Researcher: The target is 30S ribosomal protein S9, a small-subunit protein from candidate-phyla bacteria. The starting design is an 89-residue helical minibinder.

Target sequence: MSTVGKRKTAVARIRLFQKGKNKITVNEKDYKDYFQTEDMQGKVREPIDKMKITDKFDISILVKGGGLDAQAEATAHGIARALVKLDEEAYRKRLRKEELLTRDSRKKERKKPGLKRARKAPRWSKR

Starting binder: GEEKIKEVIKILKEIIKRASKKNKEILQKLLNDLKEVKDEEEAIEILAEYMDYADKAYEEYLKEGDEDDKEIYILLTQFDKKMFKVLRQ

Predicted starting complex, target first:
Amino acid sequence: MSTVGKRKTAVARIRLFQKGKNKITVNEKDYKDYFQTEDMQGKVREPIDKMKITDKFDISILVKGGGLDAQAEATAHGIARALVKLDEEAYRKRLRKEELLTRDSRKKERKKPGLKRARKAPRWSKR
Amino acid sequence: GEEKIKEVIKILKEIIKRASKKNKEILQKLLNDLKEVKDEEEAIEILAEYMDYADKAYEEYLKEGDEDDKEIYILLTQFDKKMFKVLRQ
Repeated sequence: MSTVGKRKTAVARIRLFQKGKNKITVNEKDYKDYFQTEDMQGKVREPIDKMKITDKFDISILVKGGGLDAQAEATAHGIARALVKLDEEAYRKRLRKEELLTRDSRKKERKKPGLKRARKAPRWSKR
Repeated sequence: GEEKIKEVIKILKEIIKRASKKNKEILQKLLNDLKEVKDEEEAIEILAEYMDYADKAYEEYLKEGDEDDKEIYILLTQFDKKMFKVLRQ
């Protein structure tokens, strides 16, 4: 599960793994070693705490640009997006299961990644 | 900017040489996508989509044991780290 978080000029690529051990790394370091203040550490954890998630995740974060505060905020933004995306996927799987009980379901395939024309808009969001 | 994206493309070309036939096609598509980006942010957005593909491929590997699925996960994970190392410079 991957998302991008942004704040000012900082960009963070979040990679969230389910069934983990609550490990959070930033640029291949433990997040507390990378973001050394309690304020920045709190920003990283805030999306997880707000969602009241009991599942154990591993989160791998790669950041560039901006200062450390902006990077922590970009990271928080990206984690929040990842948790929303994860929740949407769980909801979507539930809806497909219910469709199988009421409709034929023959659409099971892994889509290929890549640019179609311009991949700026989240067009495939459910409608 | 542009010099960093060119460096990233060189790195990807070397990774492509090591890939299986099936995974060469996927990585070549990524290479073509990166050649068309406007800036580093767009390159990172594209990479995030390929990392989603990689994670799903690894899930399928755990179920069915397809070595190509394991390979693309490893190669894209390696590329992800190398790309950010270049972009952070």

Where does it sit?

Modeller: Mainly with its third and fourth helices against the target's strands, which display basic Lys6, Arg13, Arg15 and Lys64 beside nonpolar Val4, Val11 and Leu62. All structures and binding outcomes here are computed, with nothing measured.

Researcher: The first candidate has L47M and T77D. Keep or toss?

Modeller: Keep; predicted binding improves, making this the current lead. Binder Asp77 turns threonine's hydrogen bond with target Arg15 into a salt bridge, while Met47 newly grazes target Arg13. Charge pairing plausibly helps, but the pose also shifts, and neither substitution is isolated.

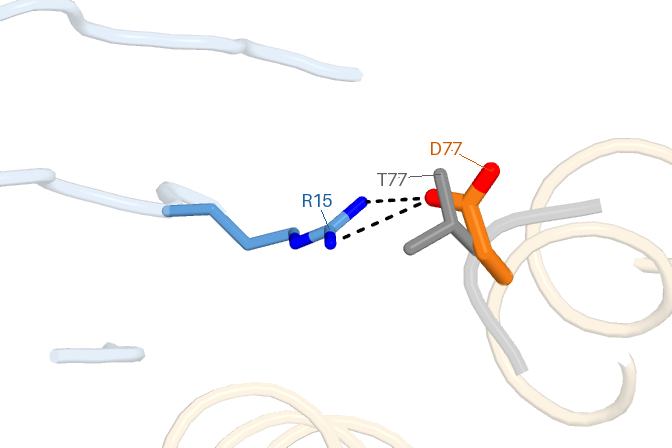
T77D beside target Arg15, with the old side chain gray, the new one orange and target residues blue. Throughout, dashed lines are the polar contacts of just the one model drawn; the text follows the consensus of the predictions, so the two can differ.

Researcher: Is D33N, A48N and D52N an improvement or a regression?

Modeller: Neither; it is predicted to be on par, so the lead stays. Binder Asn48 trades alanine's contact with target Arg13 for hydrogen bonds to the Ser2 and Thr3 backbone, and Asn33 bonds to the target's Lys120 backbone. Binder Asn52 loses the salt bridge to target Lys85, perhaps cancelling those gains.

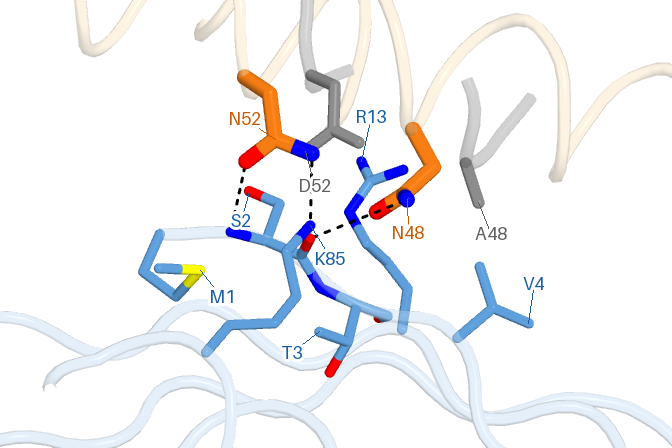
A48N and D52N with target Ser2, Thr3, Arg13 and Lys85.

Researcher: After K29E, D33N and E49D, does it bind more or less avidly?

Modeller: Less avidly, the prediction suggests. Binder positions 29 and 49 have no lasting contact before or after, and 33 merely brushes target Pro122 instead of Leu115. The pose moves, but the contacts don't explain the decline.

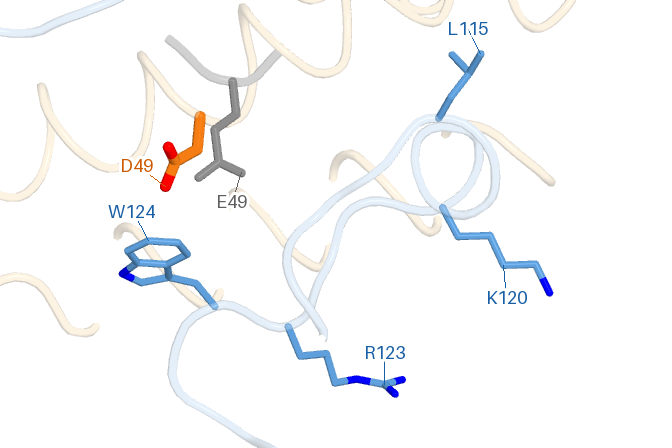
E49D with target Leu115, Lys120, Arg123 and Trp124.

Researcher: Does D80S with L87E retain less affinity than the current lead?

Modeller: Yes, far less is predicted, with no reliable placement on the target. Serine cannot reproduce binder Asp80's salt bridge to target Arg13, and glutamate puts charge where Leu87 lay against target Lys64. Either could be responsible.

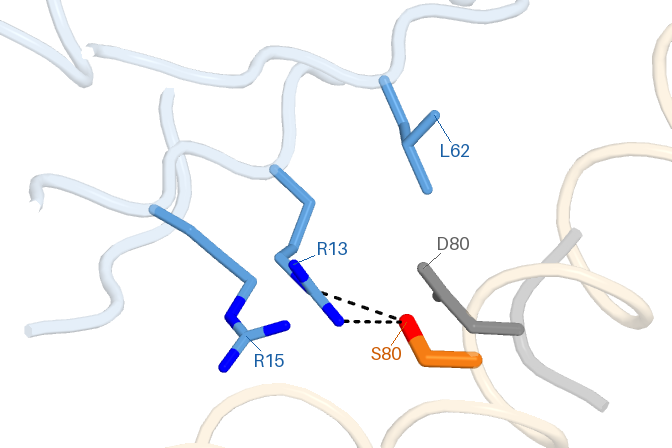
D80S with target Arg13, Arg15 and Leu62.

Researcher: Keep or toss E45I, D55Y and F84D?

Modeller: Toss; modelled binding worsens sharply, and the docking becomes uncertain. Binder Glu45 and Asp55 paired with target Lys6 and Arg15, while Phe84 covered target Arg13 and Leu62. Losing those charges and that nonpolar cover together probably costs too much.

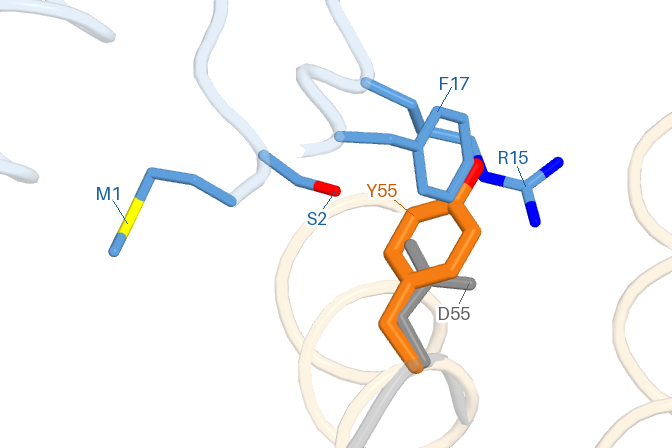
D55Y overlaid on the earlier pose, with target Met1, Ser2, Arg15 and Phe17.

Researcher: Do E40D, Y73L and K81Y improve on the current lead or regress?

Modeller: They regress badly in prediction, leaving no trustworthy arrangement. Binder Glu40 paired with target Lys64, which aspartate may be too short to reach. Binder Tyr73's light touch on target Arg15 and Lys81's contact with target Glu28 are also at stake.

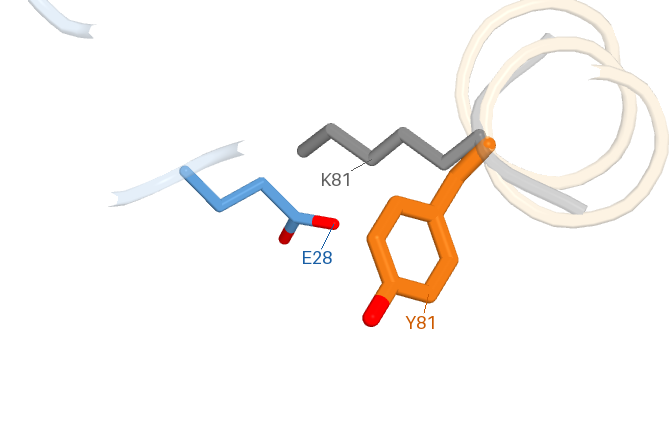
K81Y overlaid on the earlier pose, beside target Glu28.

Researcher: More or less avid with E45Y, Y53N and F84Y?

Modeller: Less, as modelled. Binder Tyr45 still rests on target Val4 but cannot form glutamate's salt bridge with target Lys6, a possible cause. Binder Tyr84 keeps phenylalanine's partners. Binder Asn53 newly meets target Trp124, while the shifted pose sheds contacts with target Ser2, Val4 and Arg15.

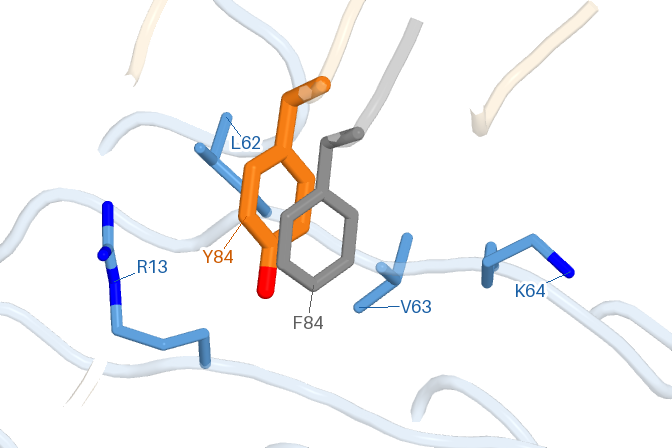
F84Y with target Arg13, Leu62, Val63 and Lys64.

Researcher: Is less affinity retained with E42D, I46W and L87Y?

Modeller: Yes, much less is expected, and the complex is poorly defined. Only binder Leu87 had a steady partner, target Lys64. Tryptophan's bulk or tyrosine's hydroxyl might fit badly, but the contacts cannot say.

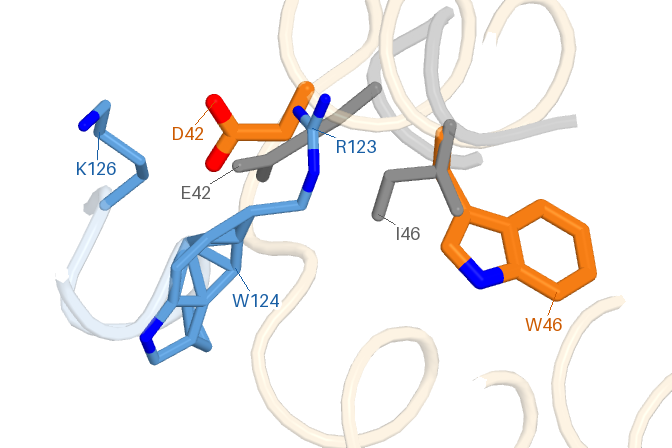
E42D and I46W overlaid on the earlier pose, with target Arg123, Trp124 and Lys126.

Researcher: A48N with D69N: keep or toss?

Modeller: Toss; predicted binding worsens. Binder Asn48 adds contact with target Ser2 and Val4 to alanine's Arg13, but forms no hydrogen bonds, so its amide may go unsatisfied. Binder position 69 stays out of contact.

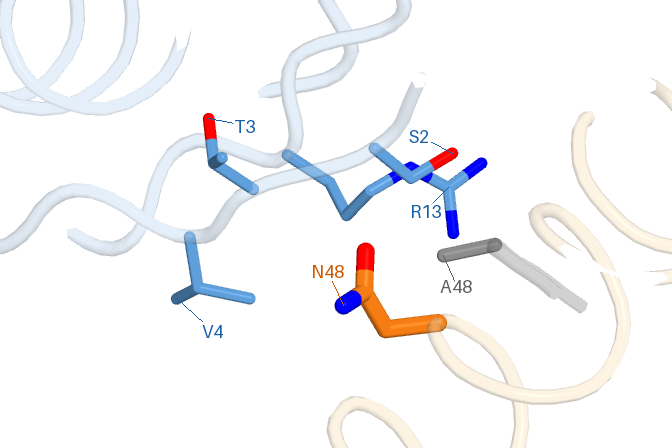
A48N with target Ser2, Thr3, Val4 and Arg13.

Researcher: Improvement or regression for E40L, I44V and M47Y?

Modeller: A large predicted regression, without a dependable binding mode. Leucine forfeits binder Glu40's salt bridge to target Lys64. Valine shrinks Ile44, which nestled among target Val4, Val11, Arg13 and Lys64, and Tyr47 adds bulk where methionine grazed target Arg13. Any could disturb the fit.

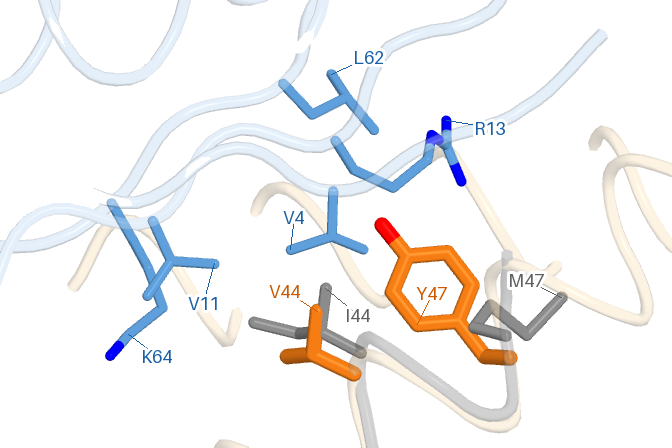
I44V and M47Y overlaid on the earlier pose, with target Val4, Val11, Arg13 and Lys64.

Researcher: After E49D and L87F, is binding more or less avid?

Modeller: More avid, by prediction, and this becomes the current lead. Binder Phe87 replaces leucine against target Lys64, where a flat ring may suit lysine's hydrocarbon stem. Binder position 49 remains unengaged. As the pose adjusts, binder Phe84 also reaches Lys64 and binder Lys81 pairs with target Glu28. Neither substitution appears alone, so credit is uncertain.

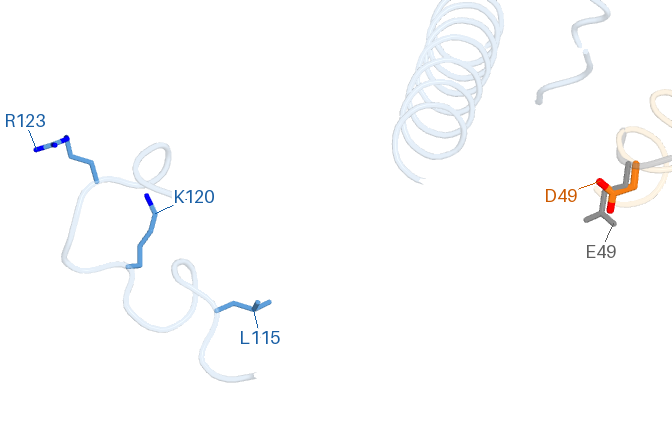
E49D with target Leu115, Lys120 and Arg123.

Researcher: Does the candidate with I44L, D77E and D80R retain less affinity?

Modeller: Yes, far less in the model, which cannot place it with certainty. Binder Arg80 would put positive charge where aspartate paired with target Arg13, suggesting repulsion. The other substitutions lengthen the acid facing target Arg15 and reshape the side chain against target Val4 and Val11.

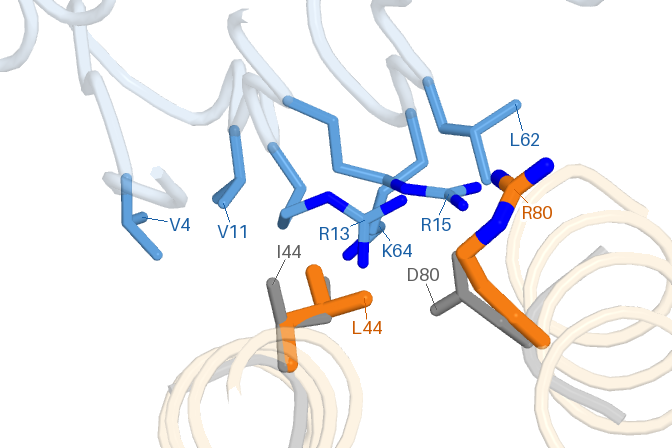
I44L and D80R overlaid on the earlier pose, with target Val4, Val11, Arg13 and Arg15.

Researcher: Keep or toss Y73F with R88K?

Modeller: Toss; computed binding drops steeply. Binder Phe73 skims target Arg15 as tyrosine did. Binder Lys88 still touches target Lys64 but loses arginine's hydrogen bonds to target Asn27 and the Val63 backbone. Arginine's broad guanidinium group likely spans partners that lysine cannot.

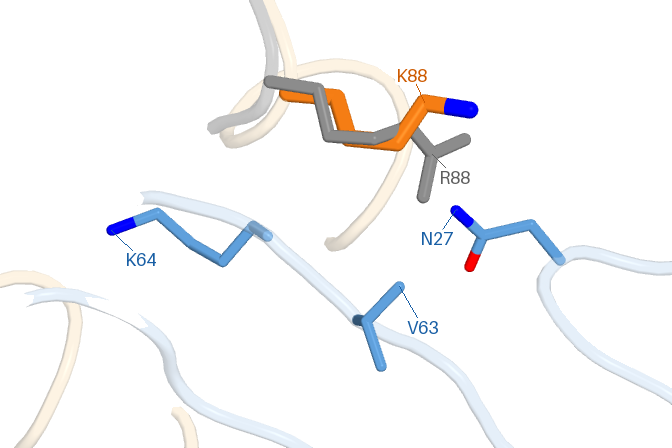
R88K with target Asn27, Val63 and Lys64.

Researcher: On the current lead, are D33N, A48N and D52N an improvement or a regression?

Modeller: A predicted improvement, and the new lead. Where alanine only touched target Arg13, binder Asn48 hydrogen-bonds to Arg13, Ser2 and the Ser2 and Thr3 backbone. Binder Ile44's backbone also bonds to Arg13. Binder Asn52 gives up the salt bridge to target Lys85, and Asn33 just brushes the target's tail. This trio was neutral before E49D and L87F, so its benefit seems to depend on context.

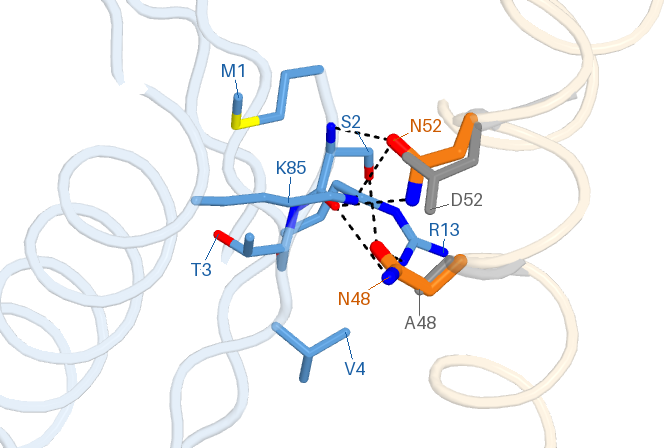
A48N and D52N, with the old binder overlaid on the new pose, near target Ser2, Thr3, Arg13 and Lys85.

Researcher: More or less avid after E41D, I46V and N48A?

Modeller: Much less, the model suggests. Binder Ala48 still touches target Arg13 but loses all of asparagine's hydrogen bonds. The shorter Asp41 leaves target Lys6 and Val11 to pair with Lys64, while position 46 stays out of contact. The changes at 41 and 48 may both matter.

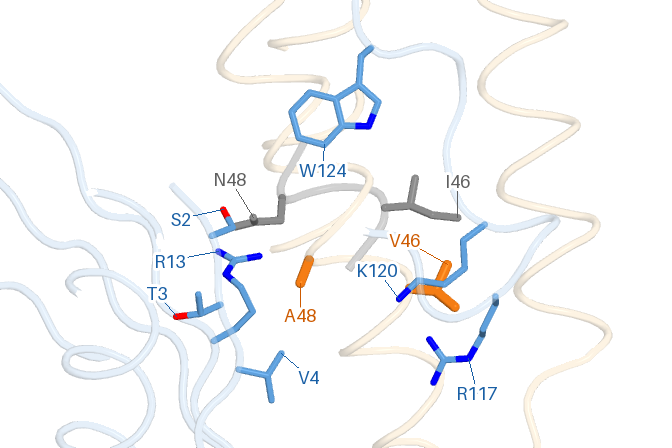
N48A and I46V with target Ser2, Thr3, Arg13 and Trp124.

Researcher: Does D80E with F87L retain less affinity?

Modeller: Yes, far less is predicted. Binder Glu80 keeps the salt bridge to target Arg13 and adds contact with Leu62, and Leu87 still meets target Lys64. Yet binder Asn48 and the Ile44 backbone lose their hydrogen bonds to Arg13. The longer acid may displace that arginine, though losing the ring could contribute.

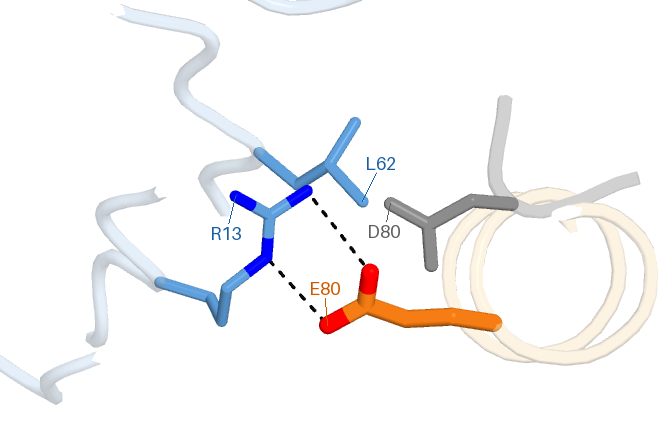
D80E with target Arg13 and Leu62.

Researcher: K81E, F84W and F87I: keep or toss?

Modeller: Toss; expected binding is much worse, with no credible docking. Tryptophan may overfill binder Phe84's place against target Arg13, Leu62, Val63 and Lys64. Binder Ile87 removes the ring beside Lys64, and Glu81 brings like charge near target Glu28.

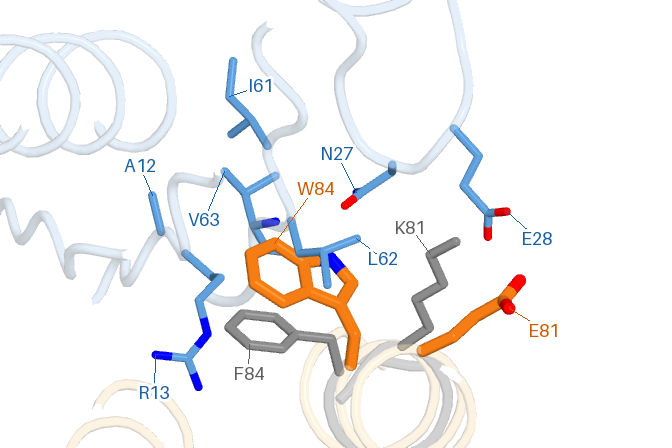
F84W and K81E overlaid on the earlier pose, with target Arg13, Glu28, Leu62 and Val63.

Researcher: Improvement or regression with E40Q, N52Y and R88W?

Modeller: A severe regression in prediction, and the pose is unresolved. Binder Gln40 lacks the charge that paired with target Lys64. Bulky rings replace binder Asn52, which bonded to the target's Ser2 backbone, and Arg88, which bonded to target Asn27 and Val63. Their separate effects are unknown.

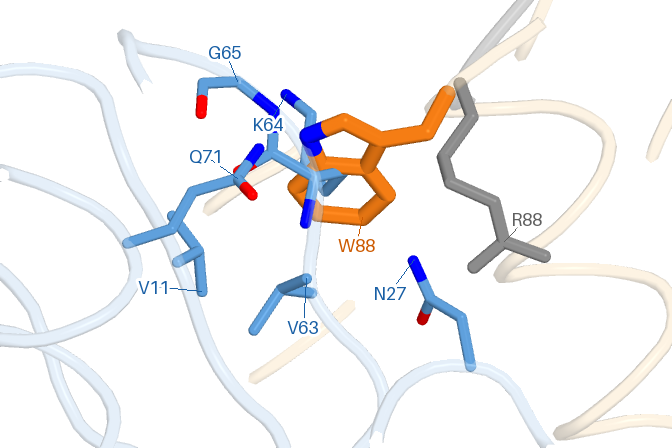
R88W overlaid on the earlier pose, with target Asn27, Val63 and Lys64.

Researcher: Which design is best overall?

Modeller: The one carrying D33N, L47M, A48N, E49D, D52N, T77D and L87F. Its interface is confidently modelled, and its predicted binding is far better than the start's.

Final binder: GEEKIKEVIKILKEIIKRASKKNKEILQKLLNNLKEVKDEEEAIEIMNDYMNYADKAYEEYLKEGDEDDKEIYILLDQFDKKMFKVFRQ

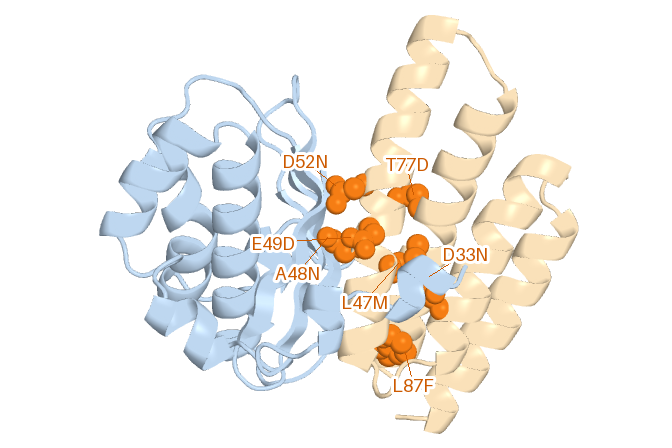
The final complex, target pale blue and binder pale orange, with side chains that differ from the start as orange spheres.

Researcher: What does this target want from a binder?

Modeller: The predictions favor acids facing its basic side chains: binder Glu40 for target Lys64, Glu41 and Glu45 for Lys6, Asp55 and Asp77 for Arg15, and Asp80 for Arg13. Between them, they favor snug nonpolar groups: binder Ile44 over target Val4 and Val11, Met47 and Met51 along Arg13, Phe84 over Leu62, and Phe87 against Lys64.

They also favor hydrogen bonding from binder Arg88 to target Asn27 and Val63, and from binder Asn48 and Asn52 to the target's first strand, apparently best when Asn48 also engages target Arg13.

They disfavor removing, reversing or resizing the acids at binder positions 40, 41, 45, 55 and 80, replacing Arg88, or enlarging Phe84. Because substitutions came in groups, each position's role remains an inference.